# Side-chain changes in a minibinder for an archaeal NUDIX hydrolase

Our target is a NUDIX hydrolase from Archaea.

Target sequence: MEKIVIVNEKDKIINSKERGTLSGPDIYRVSALWLENEKGEVLLGKRVKTKHKNPGLWGPAVEGTVDSNETYEENIKRETKEELGLENLEIKKLKKQRVTDPYNHFTQWFFAKMDDENFKIQKEEVERIKWFSKEELNSLVKEDSPELIKSLKDFIKNDFN

Starting minibinder: MTEAEIIEEWMASAQDYHDELAELIDNPEEYGFSPEEVRRLKEQYAAVGRYLIRLGARLAALQ

This is the structural model for those sequences.
Amino acid sequence: MEKIVIVNEKDKIINSKERGTLSGPDIYRVSALWLENEKGEVLLGKRVKTKHKNPGLWGPAVEGTVDSNETYEENIKRETKEELGLENLEIKKLKKQRVTDPYNHFTQWFFAKMDDENFKIQKEEVERIKWFSKEELNSLVKEDSPELIKSLKDFIKNDFN
Amino acid sequence: MTEAEIIEEWMASAQDYHDELAELIDNPEEYGFSPEEVRRLKEQYAAVGRYLIRLGARLAALQ
């Protein structure tokens, strides 16, 4: 019963479809959270192996497909509460990314910083979380680690260089 | 950490992931994967294998 937003190449809404019914040309929307601590480390989450997209890969701390009745910002706030148990984060909008491989979507990136590390992870979606130093992430990206989601590696390349 | 120790950690993590992929590929119906999703898992499995070989060569060169 979940319907997700379908957009054109200008990120304009043109349709909605039930999750799992998308065809190859369909472009959907994703929100992603770049979460840092005071040390400048970045929180990543390892996706459970039962996920249909990017099973078992490390991705941003929070990532979610935008439903037909929500904005990117509403989505990231909802997903942050669901996946990490966090509310009332001060969220700043970053760049929007066009992703064409292996999936076909836009990703709106958001930034947040937090002082409290008491997370309540949703084990049905996230296997575990880990803080990565930016040096460690840059090294993994340089090595083209297959354990990181491709769109995350691409985002890091564009923002850290 | 030394470069060798870092590479060893990367290889250990990638090996665990490689083993997880093999389980998914061998049991796709148990996990609800379609034939196309299994094809993507196999491509990822091959990529992880090549990564492990490359890291192993780097580790050997440091020894």

Every structure and binding outcome we discuss is a computer prediction, and none is measured.

## 1. Tyr51 to Lys

We begin on the binder's second helix, where Tyr51 rests against the target's Ser145 and Pro146, and change it to Lys. The mutant's predicted affinity drops sharply. The model cannot place it reliably, but a flexible, charged chain is probably a poor substitute for a ring lying against proline.

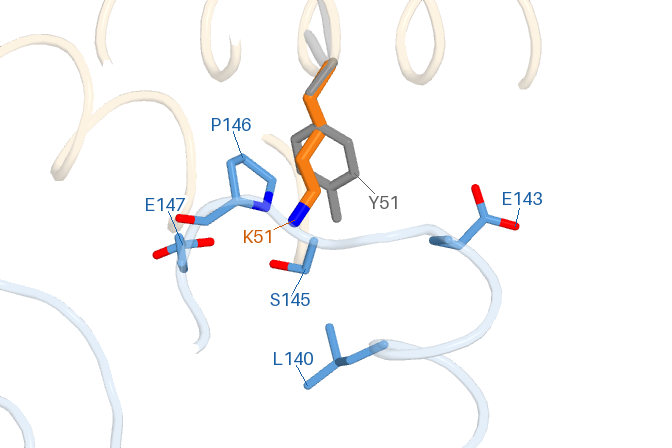
Tyr51 to Lys, overlaid on the earlier pose near Ser145 and Pro146, with the old side chain gray, the new one orange and target residues blue. Here and below, any dashes link polar atoms that lie close in one sampled model; some don't hold up in repeat predictions, and the text doesn't count them.

## 2. Glu20 to Met

On the first helix, Glu20 forms a salt bridge with the target's Lys46 but also sits near its negative Glu127. With Met here, predicted binding remains comparable. Met lies against the target's Lys49 and Gly56, so new packing and relief from repulsion may offset the lost bridge. We keep Glu.

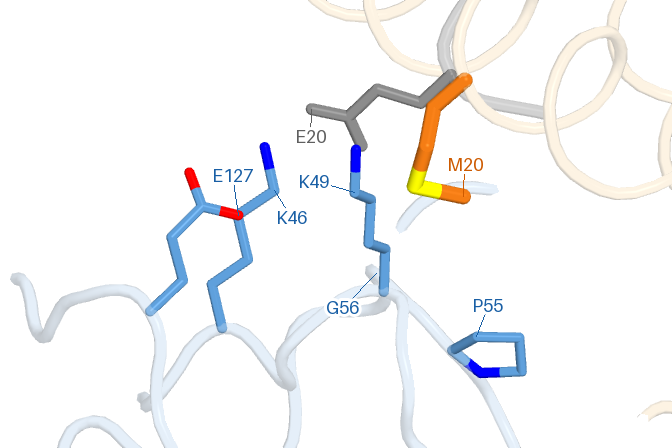
Glu20 to Met, with the target's Lys46, Lys49, Gly56 and Glu127.

## 3. Tyr17 to Arg, Leu24 to Phe

Both positions are on the first helix. Tyr17 covers the target's Gly56, Leu57 and Glu147, while Leu24 meets its Lys49. The computed outcome is strongly negative for binding. No dependable pose emerges, and either the lost ring at 17 or the added bulk at 24 could be responsible.

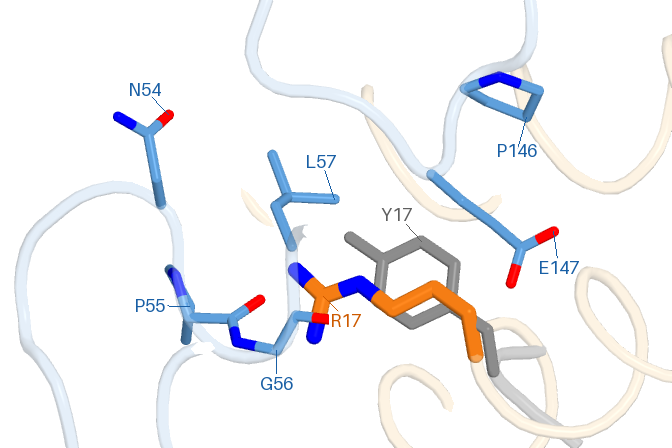
Tyr17 to Arg, overlaid on the earlier pose beside the target's Gly56, Leu57 and Glu147.

## 4. Ser13 to Asn, Phe33 to Gln

Ser13, on the first helix, hydrogen-bonds to the target's Glu147. Phe33, in the binder's loop, only grazes the target around Lys51 and His52. Set against the best design so far, this mutant is predicted to be a much weaker binder. Its placement is uncertain, though Asn may be too long to reproduce serine's bond.

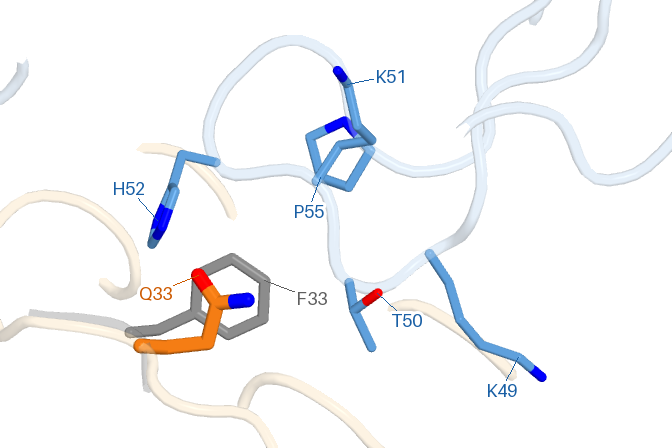
Phe33 to Gln, near the target's Lys49, Lys51, His52 and Pro55.

## 5. Ser13 to His, Phe33 to Leu

Now a ring replaces the serine that bonds to the target's Glu147, and the lightly touching loop residue stays hydrophobic. The mutant shows poorer predicted binding, again without a trustworthy pose. Keeping position 33 nonpolar is not enough to preserve binding in this pair.

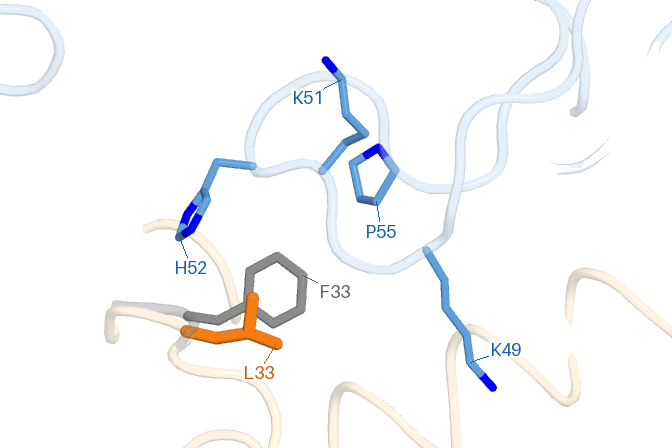
Phe33 to Leu, overlaid on the earlier pose near the target's Lys51, His52 and Pro55.

## 6. Ser13 to Tyr, Leu24 to Tyr

Here tyrosines replace both the serine at the target's Glu147 and the leucine at its Lys49. Predicted affinity falls steeply, and the model finds no convincing arrangement. Tyr does have a hydroxyl, but holds it much farther from the helix than Ser, which may spoil the fit.

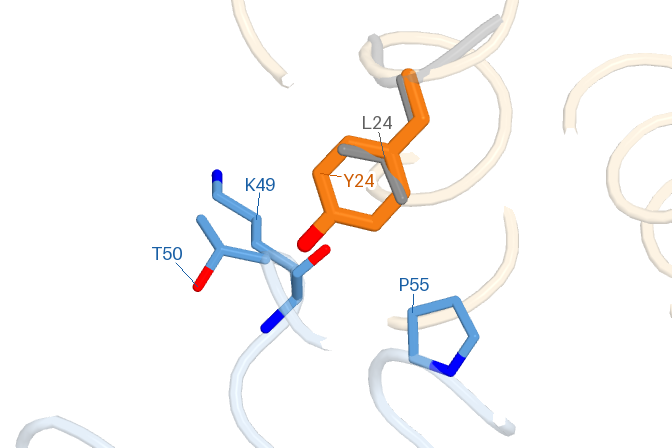
Leu24 to Tyr, overlaid on the earlier pose near the target's Lys49, Thr50 and Pro55.

## 7. Ser13 to Thr, Gly32 to Asn

Thr adds just a methyl group to the serine facing the target's Glu147, while Gly32, in the loop, merely brushes its His52. Modelled binding deteriorates, and the pose is unreliable. The methyl may crowd the contact, or the loop may need glycine's flexibility.

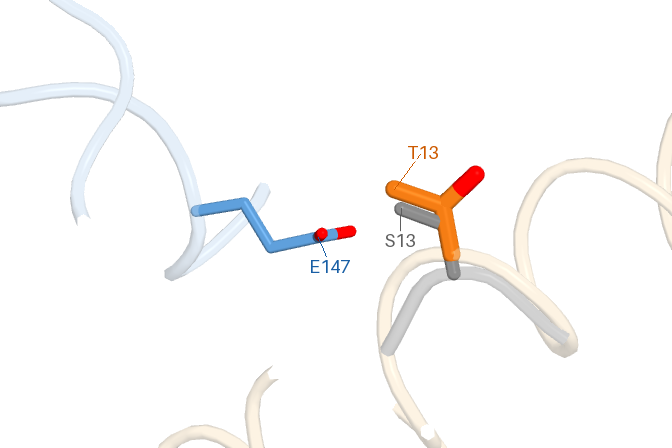
Ser13 to Thr, overlaid on the earlier pose beside the target's Glu147.

## 8. Tyr17 to Phe, Leu24 to Met

These mutations remove the hydroxyl from the ring over the target's Gly56, Leu57 and Glu147, and put an unbranched chain beside its Lys49. The computed effect on binding is strongly negative. Without a reliable pose, we have no contacts to explain why such conservative changes cost so much.

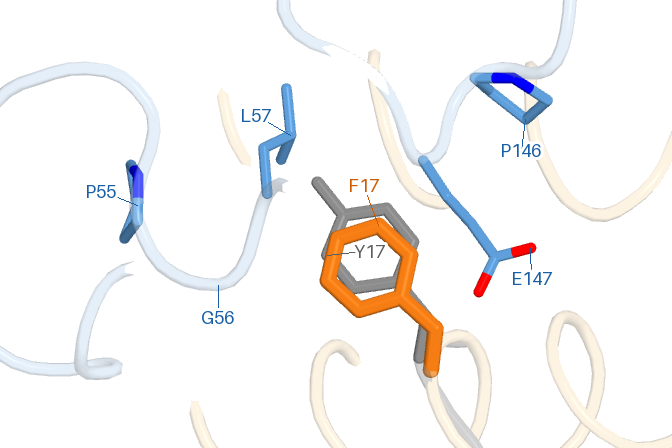
Tyr17 to Phe, with the target's Gly56, Leu57 and Glu147.

## 9. Trp10 to Arg, Arg40 to Ile

Trp10, on the first helix, leans on the target's Ser139, Leu140 and Glu143. Arg40, on the second, lies against its Tyr103. This mutant is predicted to be a much stronger binder, and it becomes the best design so far.

Arg10 still touches Leu140, and adds a hydrogen bond to Ser139 and a salt bridge to Glu143. Ile40 meets the target's Pro102 as well as Tyr103. Elsewhere, the binder's Tyr51 gains a hydrogen bond to Glu143, and its Leu24 reaches the target's Pro55. A positive charge seems to suit the acidic site and a hydrocarbon the two rings, though we cannot divide the credit.

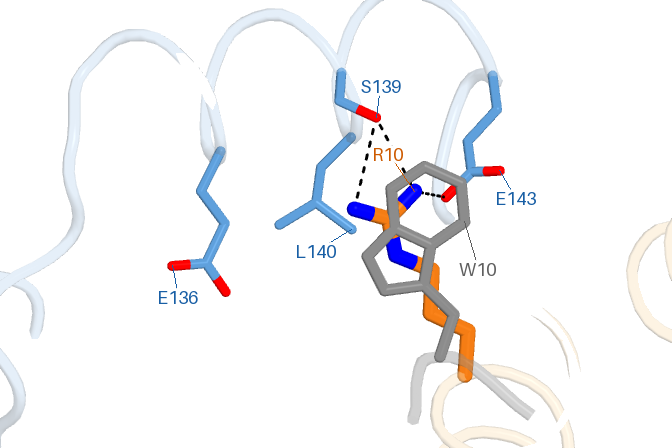
Trp10 to Arg, with the target's Glu136, Ser139, Leu140 and Glu143.

## 10. Ser13 to Lys

With Arg10 and Ile40 in place, we change only the serine bonded to the target's Glu147. The mutant shows far poorer predicted binding. Lys loses the bond, forms no salt bridge, and ends up near the target's positive Lys130. The binder's Tyr17 also slips off Glu147. Opposite charge apparently helps little when the side chain is the wrong length.

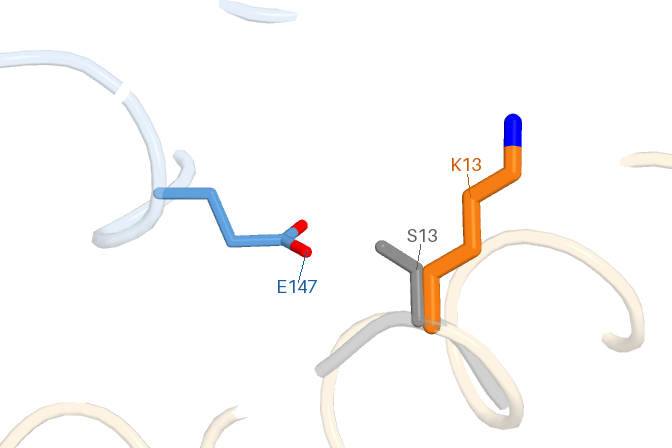
Ser13 to Lys, beside the target's Glu147.

## 11. Leu24 to Ile, Arg58 to Lys

Leu24 now touches the target's Pro55, and Arg58, on the second helix, forms a salt bridge with its Glu143. Predicted affinity is maintained. Ile24 lies against the target's Lys49, and Lys58 hardly reaches Glu143. New salt bridges, from the binder's Glu20 and Glu23 to the target's Lys46 and Lys49, may compensate. We carry neither mutation forward.

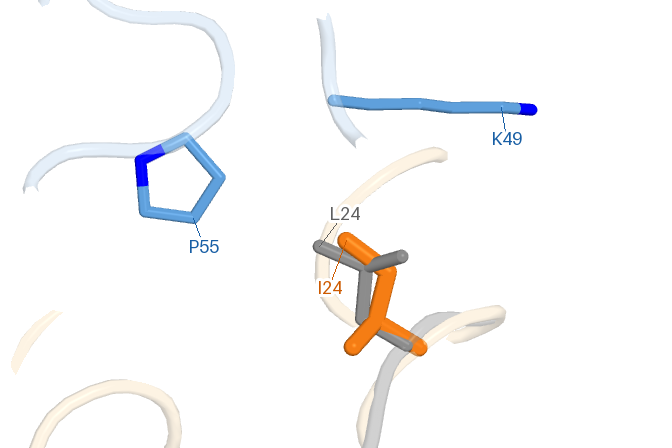
Leu24 to Ile, with the target's Lys49 and Pro55.

## 12. Val48 to Leu, Tyr51 to Trp

Both of these second-helix residues rest on the target's Pro146, and Tyr51 also touches its Ser145 and bonds to its Glu143. Modelled binding deteriorates greatly. Both replacements still meet Pro146, but Trp51 bonds to the target's Glu147 instead. The binder's Arg10 leaves Ser139 and Glu143 for the target's Glu136. The added bulk probably disturbs the network around Glu143.

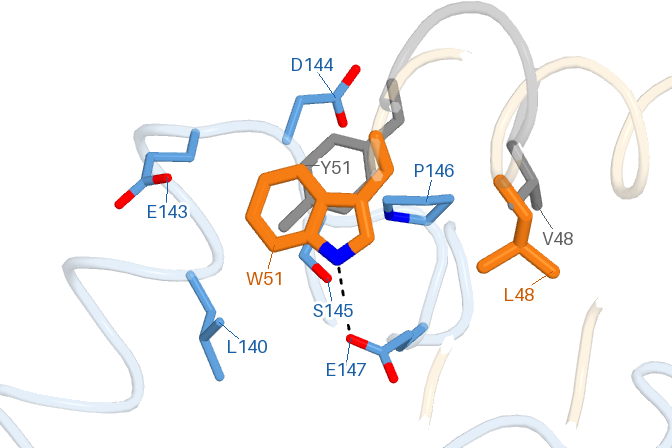
Val48 to Leu and Tyr51 to Trp, with the target's Glu143, Ser145, Pro146 and Glu147.

## 13. Tyr17 to Arg, Leu24 to Glu

We return to the ring over the target's Gly56, Leu57 and Glu147, and the leucine on its Pro55. The computed outcome is negative for binding. Arg17 bonds to the backbone of Pro55 but gives up the ring's packing, and Glu24 only skims the target's Lys49. One hydrogen bond seems too little to repay the lost surface.

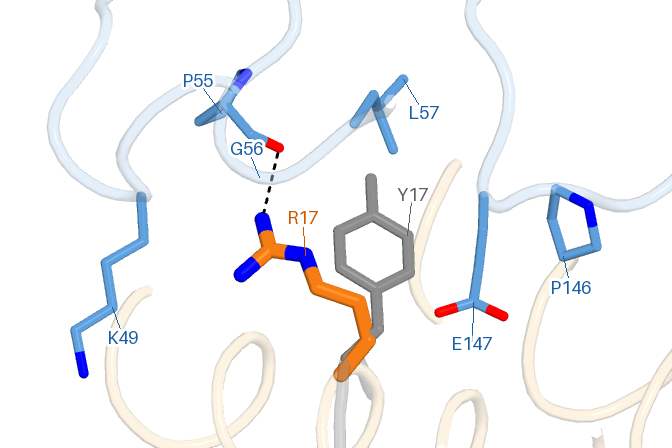
Tyr17 to Arg, with the target's Pro55, Gly56, Leu57 and Glu147.

## 14. Ser13 to Ala, Tyr31 to Phe

Each mutation removes a hydroxyl, one from the serine bonded to the target's Glu147 and one from the loop tyrosine against its Thr50. The mutant is predicted to be a far weaker binder. Phe31 keeps the Thr50 contact, whereas Ala13 cannot bond to Glu147. That makes position 13 the likelier cause, although this pair cannot prove it.

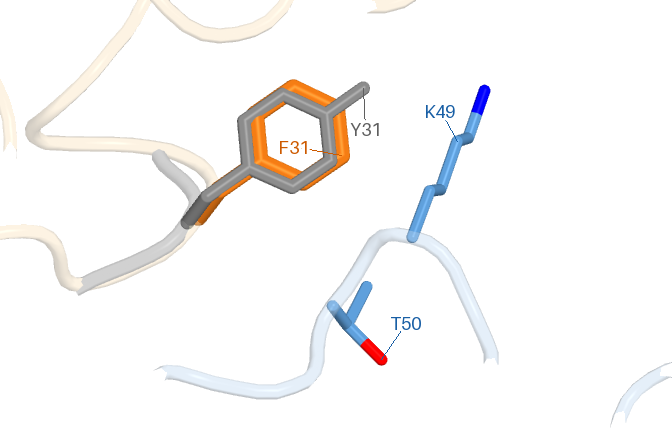
Tyr31 to Phe, near the target's Lys49 and Thr50.

## 15. Ile40 to Asn, Arg58 to Thr

Ile40 sits against the target's Pro102 and Tyr103, and Arg58 pairs with its Glu143. The mutant shows poorer predicted binding. Neither new residue holds a lasting contact, and the binder's Leu24 leaves the target's Pro55. Asn is probably too polar for the rings, and Thr is short and uncharged.

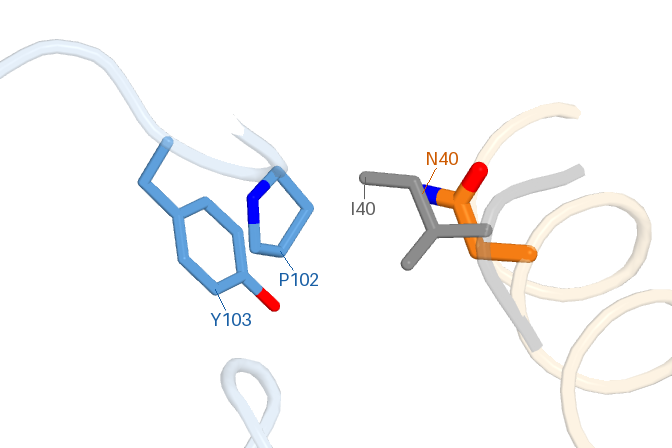
Ile40 to Asn, near the target's Pro102 and Tyr103.

## 16. Val48 to Thr

Val48 rests on the target's Pro146, and Thr has nearly the same shape, with a hydroxyl replacing one methyl. Predicted affinity increases, so this becomes the best design so far. Thr48 keeps the same contact and gains no new one, so the contacts do not explain the improvement.

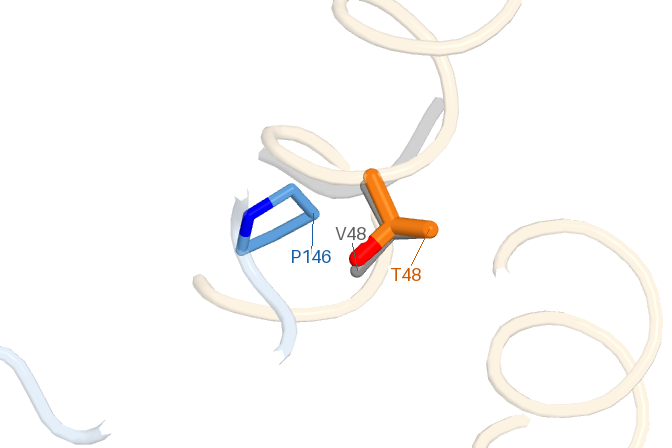
Val48 to Thr, beside the target's Pro146.

## 17. Ser13 to Thr

With Thr48 carried forward, we try Thr alone in place of the serine bonded to the target's Glu147. Modelled binding deteriorates. Thr13 keeps that hydrogen bond, but the backbone of the binder's Ala14 loses its own bond to Glu147. One extra methyl may be enough to prevent both from forming together.

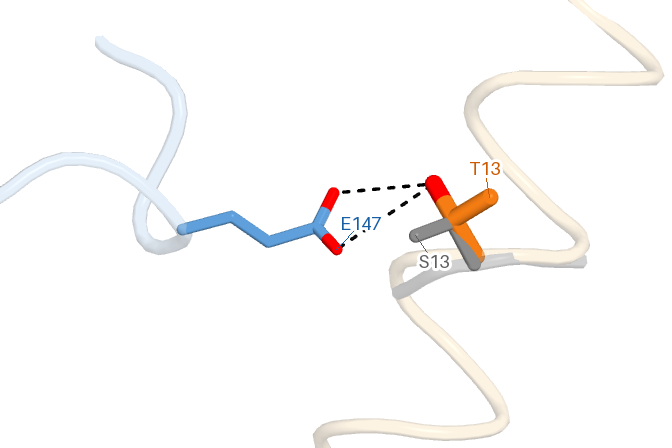
Ser13 to Thr, beside the target's Glu147.

## 18. Ala14 to Arg, Tyr17 to Gln

Ala14 bonds through its backbone to the target's Glu147, and Tyr17 lies against Glu147 and the target's Leu57. The computed outcome is strongly negative for binding, with no credible pose. Arg may crowd this close approach, and Gln lacks the ring's broad face, so either could contribute.

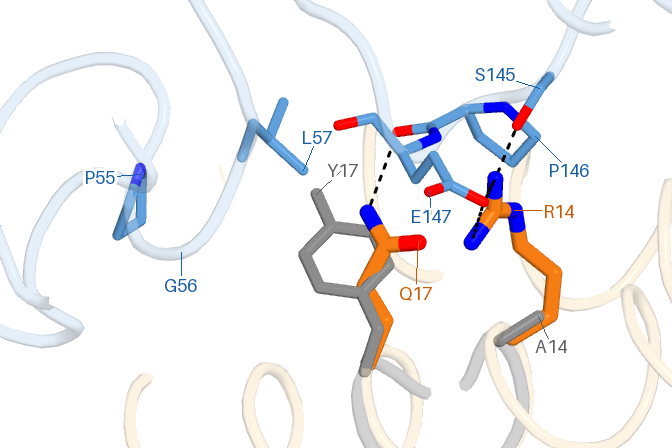
Ala14 to Arg and Tyr17 to Gln, with the target's Leu57, Pro146 and Glu147.

## 19. Glu37 to Leu, Ile40 to Phe

On the second helix, Glu37 touches and hydrogen-bonds to the target's His52, while Ile40 meets its Pro102 and Tyr103. This mutant is predicted to be a stronger binder, and we keep both mutations.

Leu37 lies against His52 and the target's Pro55, and Phe40 against Pro102 alone. The backbone of the binder's Tyr31 now bonds to His52, while its Leu24, Phe33 and Leu41 lose contact with Pro55. Nonpolar side chains plausibly suit these rings, but neither mutation is tested alone.

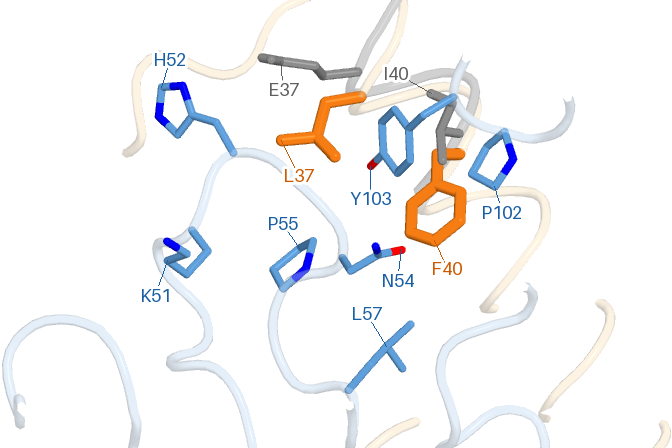
Glu37 to Leu and Ile40 to Phe, with the target's His52, Pro55, Pro102 and Tyr103.

## What this target wants from a binder

The best design overall carries Arg10, Leu37, Phe40 and Thr48. Its modelled interface is confident, and it is predicted to bind far better than the starting design.

Final sequence: MTEAEIIEERMASAQDYHDELAELIDNPEEYGFSPELVRFLKEQYAATGRYLIRLGARLAALQ

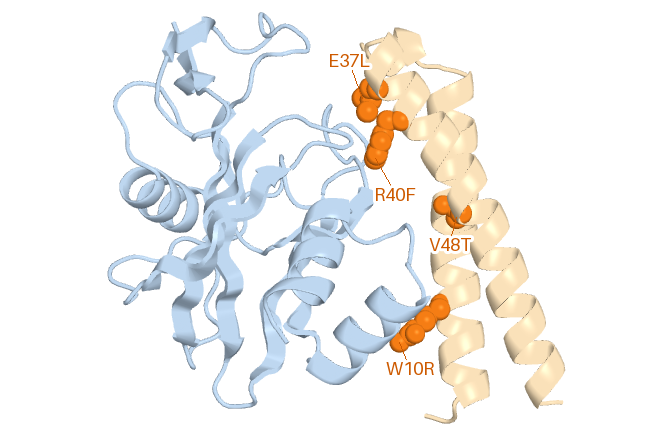
The final complex, with the target pale blue, the binder pale orange and side chains that differ from the start as orange spheres.

Around the target's Glu147, the predictions favor leaving the binder's Ser13, Ala14 and Tyr17 alone. Position 13 appears to need a small side chain with a hydroxyl, since even Thr costs predicted binding. Every mutant that changes 14 or 17 also fares worse, though always alongside another mutation.

Around the target's Glu143, they favor positive charges and hydrogen-bond donors, supplied by the binder's Arg10, Tyr51, Arg54 and Arg58, with some latitude at 58. Against the target's Pro146, they favor the Tyr51 ring and a compact Thr48, with the binder's Gln44 bonding to the proline's backbone. At the target's His52, Pro55 and Pro102, they favor nonpolar residues at binder positions 37 and 40, while position 20 tolerates either Glu or Met.

The predictions argue against replacing Ser13, enlarging 48 and 51 together, and trading the rings at 17 and 51 for flexible polar chains.